# Side-chain changes in a minibinder against TusB

The starting design was a 92-residue minibinder directed at the sulfurtransferase complex subunit TusB from Planctobacterium marinum.

Target sequence: MTTLHLLTSNQSFDRLTEQAFLVGPDDAIVLMAEGVYCAFSSKNLHRPVYVLNSDLSLRGLNPRDISGKLIDYNELIGLLTQFSRSISW

Starting binder sequence: SQQFVLEVRPDPDDPNELIVAIRLKDDPDSEVSVRVDKDKNEQVFDITVGDVKLRVIVFKAPDGSLWAIIRSDNGSVVVVKLTPGSVFHFIN

Predicted complex (target, then binder):
Amino acid sequence: MTTLHLLTSNQSFDRLTEQAFLVGPDDAIVLMAEGVYCAFSSKNLHRPVYVLNSDLSLRGLNPRDISGKLIDYNELIGLLTQFSRSISW
Amino acid sequence: SQQFVLEVRPDPDDPNELIVAIRLKDDPDSEVSVRVDKDKNEQVFDITVGDVKLRVIVFKAPDGSLWAIIRSDNGSVVVVKLTPGSVFHFIN
């Protein structure tokens, strides 16, 4: 079973890190909404990280400074179909 | 924060549409519904449920499934698969 983890608040990374055993070896992470601030953290869950570009732009954040791959809405929807489930943090 | 209920129904008048109804959990009179076209790749609905403004962005995935990204005016975001007959509870 594979999980796409949707981090939607600036505290989401800390919450997920506290429960890191829930992050499987084939899981991935999406930073969206207020969660995009986590893309500037040095913290690491050793999984692919994707960052929703529209939420960076809305907040005036520079995509050159992020940790992760920049995606748009169409790519996010594609990711949602590639995983068995999604969980919001 | 407030609790919402989202319900997905077939549109009885148009087989190419889904009805997506959103309301506050404890206020049935707050219900707002939109008609989602199954054939469009992207649709945007700006609605107000109770006193909460929601932007509902509907996408068609490559596998043909429909998904909603719901943004509330407090900045929260929820992602929901729009499966006919389903009911989804969320908090903004």

All structures and binding outcomes came from computed predictions, not measurements.

The binder laid strands 5 to 7 against a largely helical face of TusB. Its Ile57, Phe59, Trp67 and Ile69 together covered target Tyr73, Ile77 and Leu80, while its Arg71 formed a salt bridge with target Asp55 and a hydrogen bond to Tyr73. Binder Val77 rested on target Met32 and Ala33, Val79 on target Leu6 and Leu80, and loop residue Asp63 on target Thr81. Each step mutated the best design so far, termed the parent.

## 1. R71A

R71A was flagged as probably binding more loosely than the parent. On strand 6, arginine had engaged target Asp55 and Tyr73. Alanine can make neither polar bond, which may explain why the variant had no reliable placement.

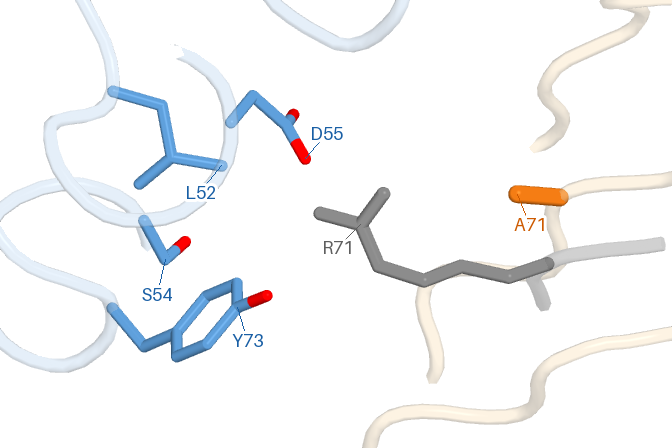
R71A near target Leu52, Ser54, Asp55 and Tyr73, with the old side chain gray, the new one orange and target residues blue. Throughout, dashed lines are the polar contacts of just the one model drawn; only those that persist from model to model count as bonds in the text.

## 2. A61D

After A61D, the binder was predicted to bind more loosely. The strand 5 alanine had only grazed target Ile77 and Thr81. The variant's position was uncertain, but a larger, charged group plausibly fitted poorly beside the nonpolar isoleucine.

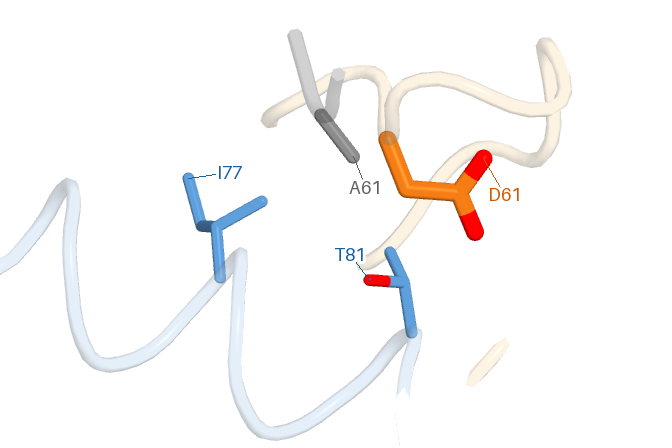
A61D beside target Ile77 and Thr81.

## 3. I69E

Per the model, I69E moved binding downward. The strand 6 isoleucine had lain against target Tyr73 and Ile77, where burying a carboxylate would probably be costly. No dependable complex emerged.

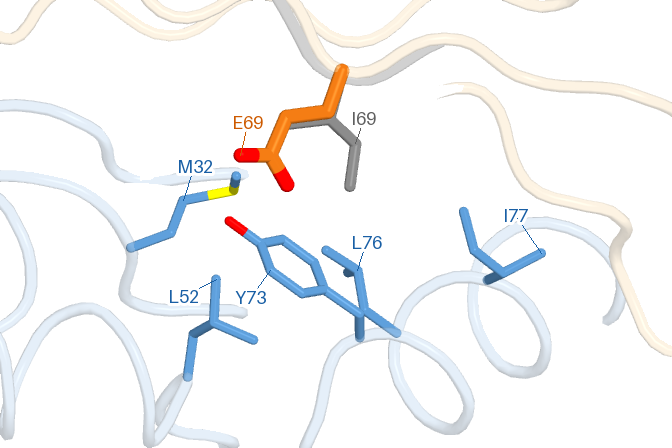
I69E laid onto the parent's pose, with target Met32, Leu52, Tyr73, Leu76 and Ile77.

## 4. F59L

With F59L present, the binder's hold was expected to tighten. Leucine on strand 5 touched target Tyr73 and Ile77 just as phenylalanine had, so the contacts did not explain the gain, though a smaller hydrophobic group may have fitted more comfortably. This variant became the parent.

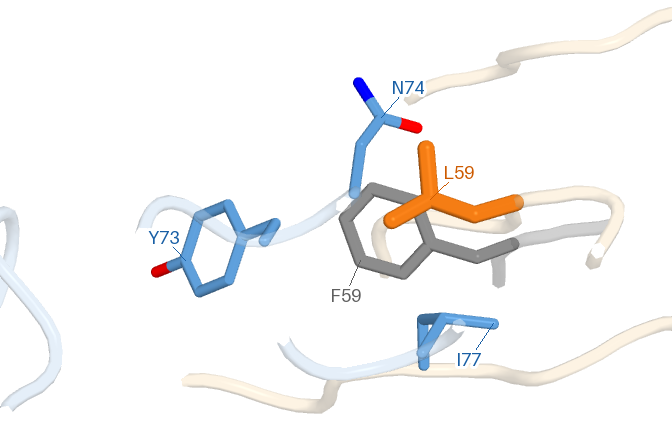
F59L with target Tyr73, Asn74 and Ile77.

## 5. G75E

The modeled complex suggested that G75E left binding about unchanged. Glycine on strand 7 had scarcely reached target Ala33. Glutamate leaned on target Leu58 and formed a salt bridge with Arg59, but repulsion from nearby target Glu34 may have offset both. The parent was retained.

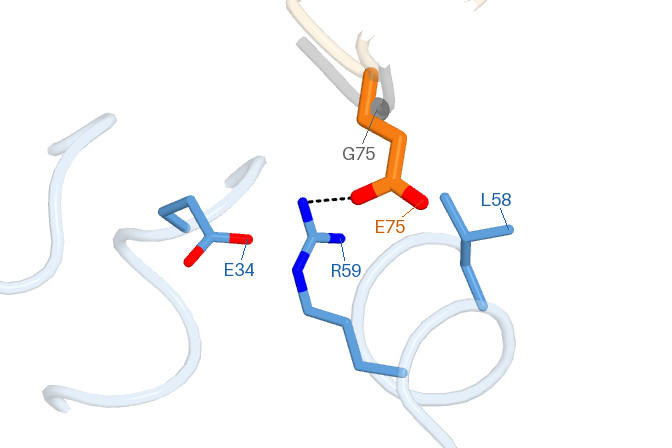
G75E among target Glu34, Leu58 and Arg59.

## 6. R55E, D63N and G75E

Together, R55E, D63N and G75E were predicted to favor binding. Binder position 55, on strand 5, had no persistent target contact before or after, Asn63 stayed against target Thr81, and Glu75 repeated its step 5 interactions.

Elsewhere, binder Ser76 gained hydrogen bonds to target Asp55, Arg71 traded its Asp55 salt bridge for packing against Tyr73, and Val77 left target Met32. G75E alone had been neutral, and no single mutation could be credited. All three were carried forward.

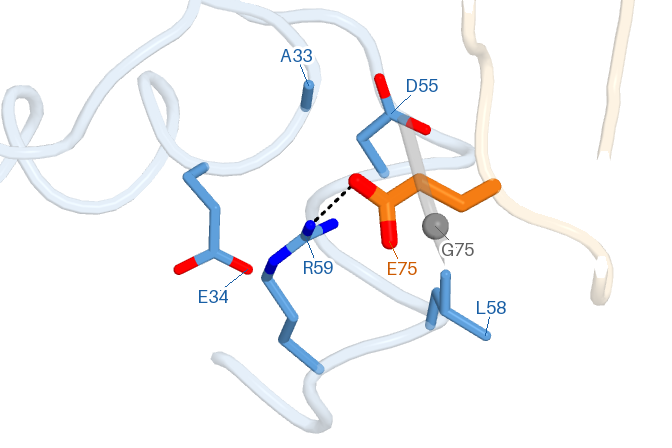
G75E with target Ala33, Glu34, Asp55, Leu58 and Arg59.

## 7. I69V, N74L and E75N

The combination of I69V, N74L and E75N was flagged as probably looser than the parent. The shorter Val69 kept target Tyr73 but lost Ile77. Loop residue Leu74 met target Leu58 more fully than asparagine had, and its backbone hydrogen-bonded to Arg59. Asn75 replaced the salt bridge to target Arg59 with a hydrogen bond.

Binder Arg71 and Val77 recovered their original contacts, while other contacts with target Asp55, Tyr73 and Asn74 lapsed. Thinner hydrophobic packing and the missing Arg59 charge pair may both have mattered.

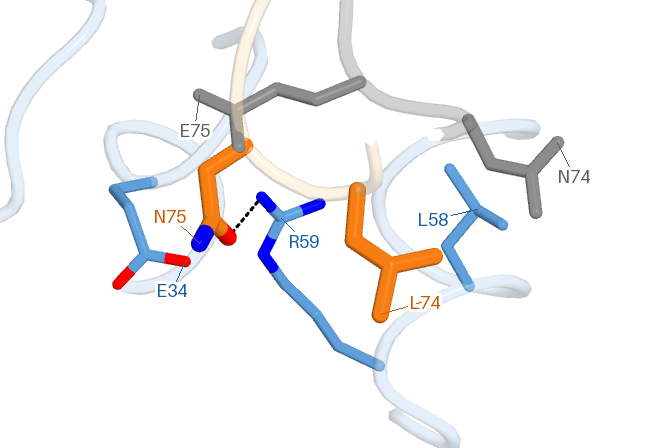
E75N and N74L near target Glu34, Leu58 and Arg59, with the old binder laid onto the new pose.

## 8. L59S, A61F and E75W

After L59S, A61F and E75W, predicted binding was far looser, and the pose was unresolved. Serine removed the leucine that had covered target Tyr73, Asn74 and Ile77, phenylalanine added bulk near Thr81, and tryptophan could not form the Arg59 salt bridge. Any of these might have contributed.

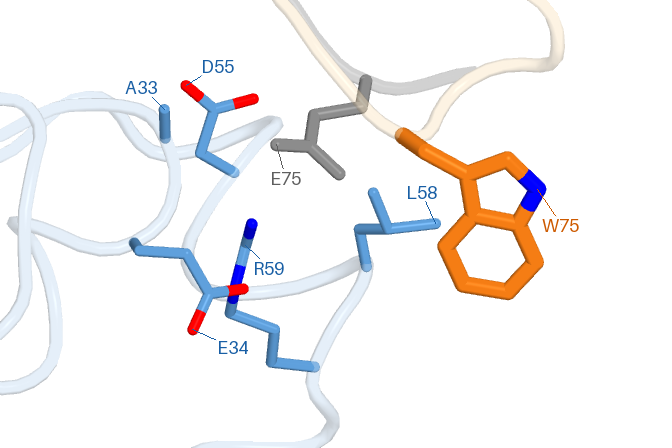
E75W laid onto the parent's pose, with target Ala33, Glu34, Asp55, Leu58 and Arg59.

## 9. I57V, L59F and R71K

Per the model, I57V, L59F and R71K moved binding sharply downward. No trustworthy placement was found. All three positions had touched target Tyr73: valine shortened one contact, phenylalanine reversed step 4, and lysine lacked arginine's flat guanidinium group. Individually conservative changes may have compounded around the same ring.

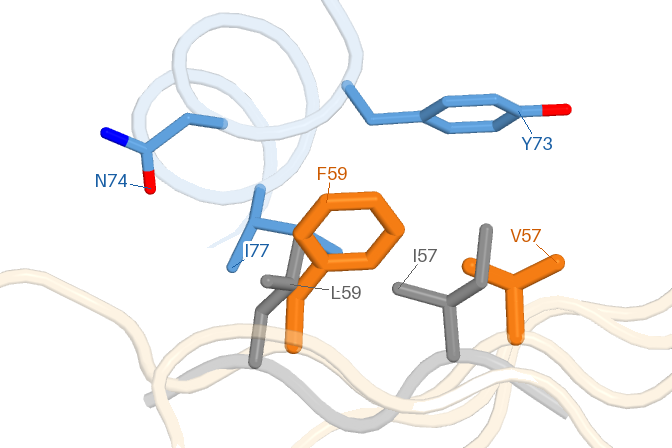
L59F and I57V with target Tyr73, Asn74 and Ile77.

## 10. L59N, N63Y and W67L

With L59N, N63Y and W67L present, the hold was expected to loosen greatly. Asparagine brought polarity to target Tyr73 and Ile77, tyrosine enlarged the loop residue beside Thr81, and leucine shrank the strand 6 cover over Ile77 and Leu80. Lost hydrophobic surface was a plausible cause, although the complex was too uncertain to tell.

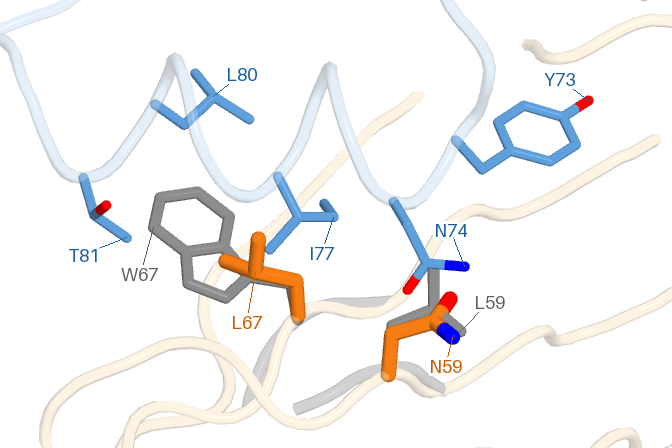
L59N and W67L laid onto the parent's pose, with target Tyr73, Asn74, Ile77, Leu80 and Thr81.

## 11. S76Y

The modeled complex suggested that S76Y loosened binding. Serine on strand 7 had hydrogen-bonded to target Asp55 and Tyr73, whereas tyrosine found no lasting partner. Binder Arg71 also lost its packing against target Tyr73, and Glu75 its contact with Leu58. The ring may have been too large for the site.

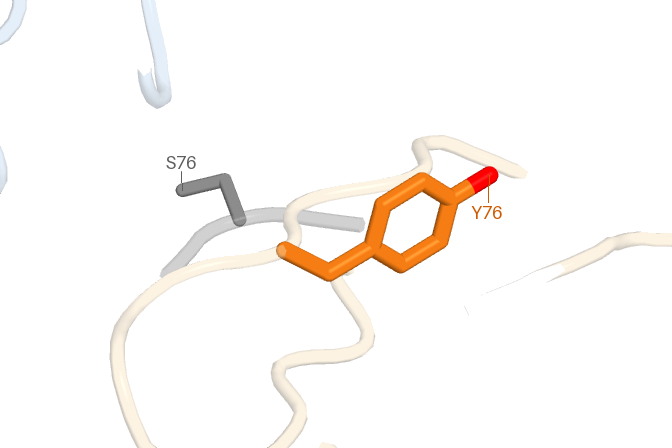
S76Y with the old binder laid onto the new pose and no target residue close enough to draw.

## 12. S76I

S76I was predicted to be strongly favorable for binding. Isoleucine also gave up serine's hydrogen bonds, but it nestled against target Met32 and Tyr73, suggesting that a compact hydrophobic group suited this site better than a hydroxyl or a large ring. Binder Pro62 gained contact with target Gly78, while Glu75 came close to the like-charged target Asp55. This variant became the parent.

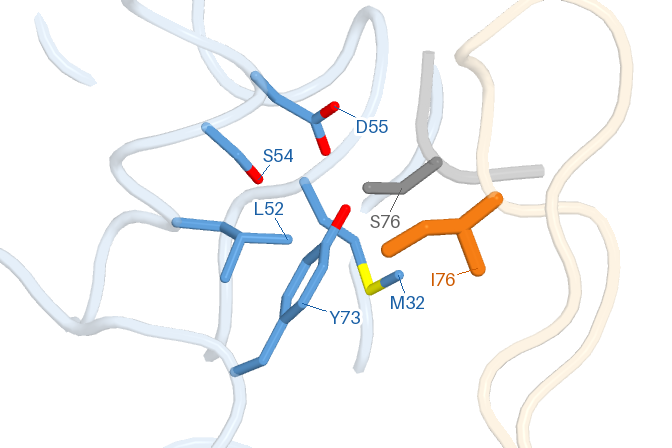
S76I among target Met32, Leu52, Ser54, Asp55 and Tyr73.

## 13. S65T, I69E and V79M

The set S65T, I69E and V79M was flagged as probably far looser than the parent. Its binding position could not be established. Binder Ser65 on strand 6 had only brushed target Thr81, as Val79 on strand 7 had Ile77 and Leu80. The charge at position 69, unfavorable alone in step 3, was a likely contributor, though the other mutations were never isolated.

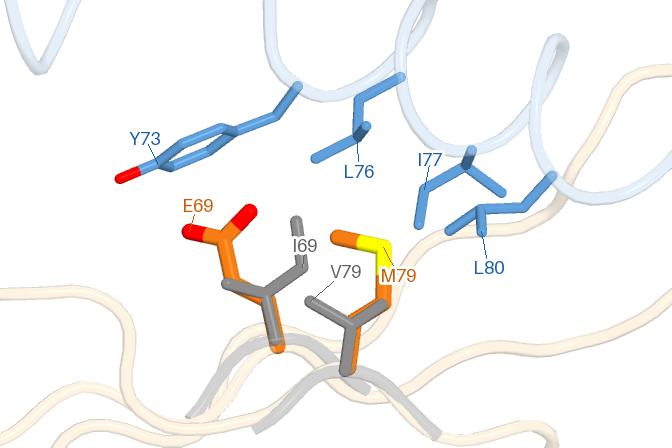
V79M and I69E laid onto the parent's pose, with target Tyr73, Leu76, Ile77 and Leu80.

## 14. P62V

After P62V, the binder likely bound more loosely, according to the model. The loop proline had rested on target Gly78, and valine kept no stable contact. Proline's rigid ring may have held the loop against the helix, where glycine permits a close approach.

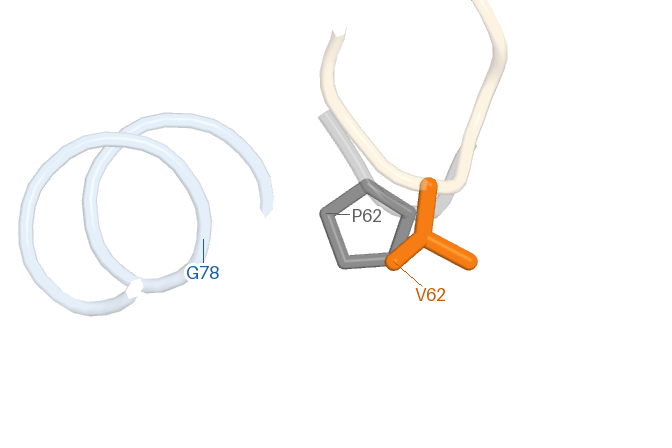
P62V beside target Gly78.

## 15. L59N, A61Y and V79L

Per the model, L59N, A61Y and V79L moved binding steeply downward, leaving no credible pose. Asparagine again replaced the leucine over target Tyr73 and Ile77, while tyrosine and leucine enlarged two residues at the margins of Ile77. Lost packing and crowding were both possible causes.

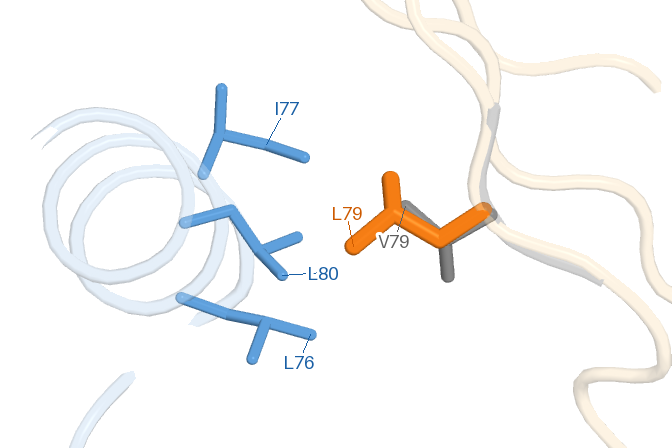
V79L laid onto the parent's pose, with target Leu76, Ile77 and Leu80.

## 16. I69F, E75D and V79I

With I69F, E75D and V79I present, the hold was expected to loosen greatly. Phe69 added target Leu76 to its Tyr73 and Ile77 contacts, and Ile79 reached target Met32. Asp75 exchanged target Leu58 for Ala33, keeping both the Arg59 salt bridge and its acidic neighbors.

However, binder Arg71 lost its hydrogen bond and packing with target Tyr73, and Pro62 left Gly78. The added bulk may have displaced these contacts.

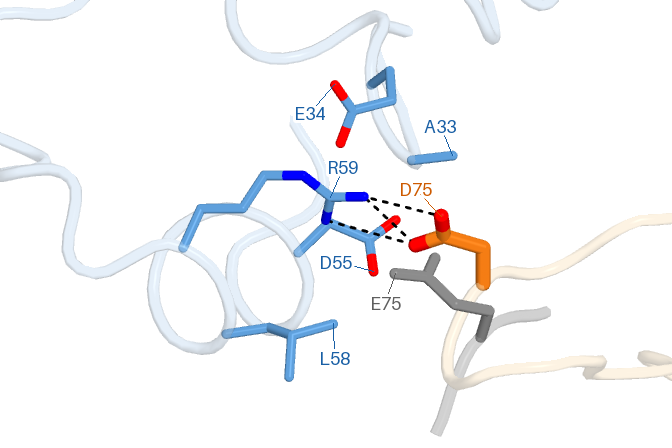
E75D with target Ala33, Glu34, Asp55, Leu58 and Arg59.

## Final design

The best design came from step 12 and carried R55E, F59L, D63N, G75E and S76I. Its interface was modeled with confidence, and it was predicted to bind far better than the starting design.

Final binder sequence: SQQFVLEVRPDPDDPNELIVAIRLKDDPDSEVSVRVDKDKNEQVFDITVGDVKLEVIVLKAPNGSLWAIIRSDNEIVVVVKLTPGSVFHFIN

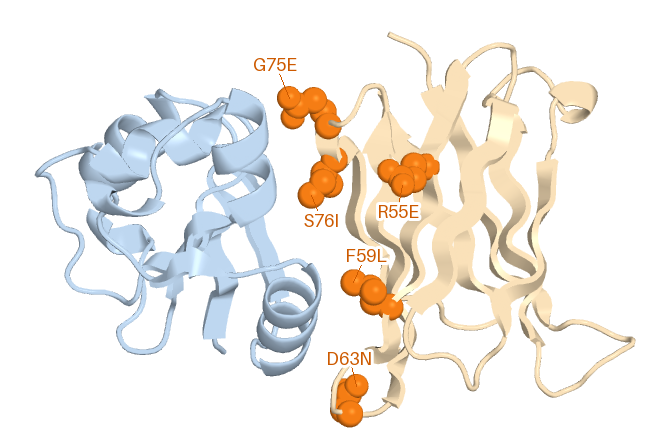
The final complex, with the target pale blue, the binder pale orange and side chains differing from the start as orange spheres.

## What the predictions favored

The predictions favored close hydrophobic coverage of target Tyr73 and Ile77, supplied by binder Ile57, Leu59 and Ile69 and extended to Leu80 and Thr81 by Trp67. Leucine outperformed phenylalanine at position 59, and isoleucine at 76, spanning target Met32 and Tyr73, gave the largest predicted gain. Arginine was preferred at binder position 71, hydrogen-bonded to target Tyr73, and proline at 62, against target Gly78. At the edges, binder Asn63 met target Thr81, and Asn74 and Glu75 met Leu58. Glu75 also paired with target Arg59, but it lay beside acidic residues and brought no predicted gain alone.

The predictions argued against acidic side chains at binder positions 61 and 69, tyrosine at 76, alanine at 71 and valine at 62. Polar residues at 59 and bulkier ones at 61 or 79 also accompanied predicted losses, but only in combinations, so their individual effects remained uncertain.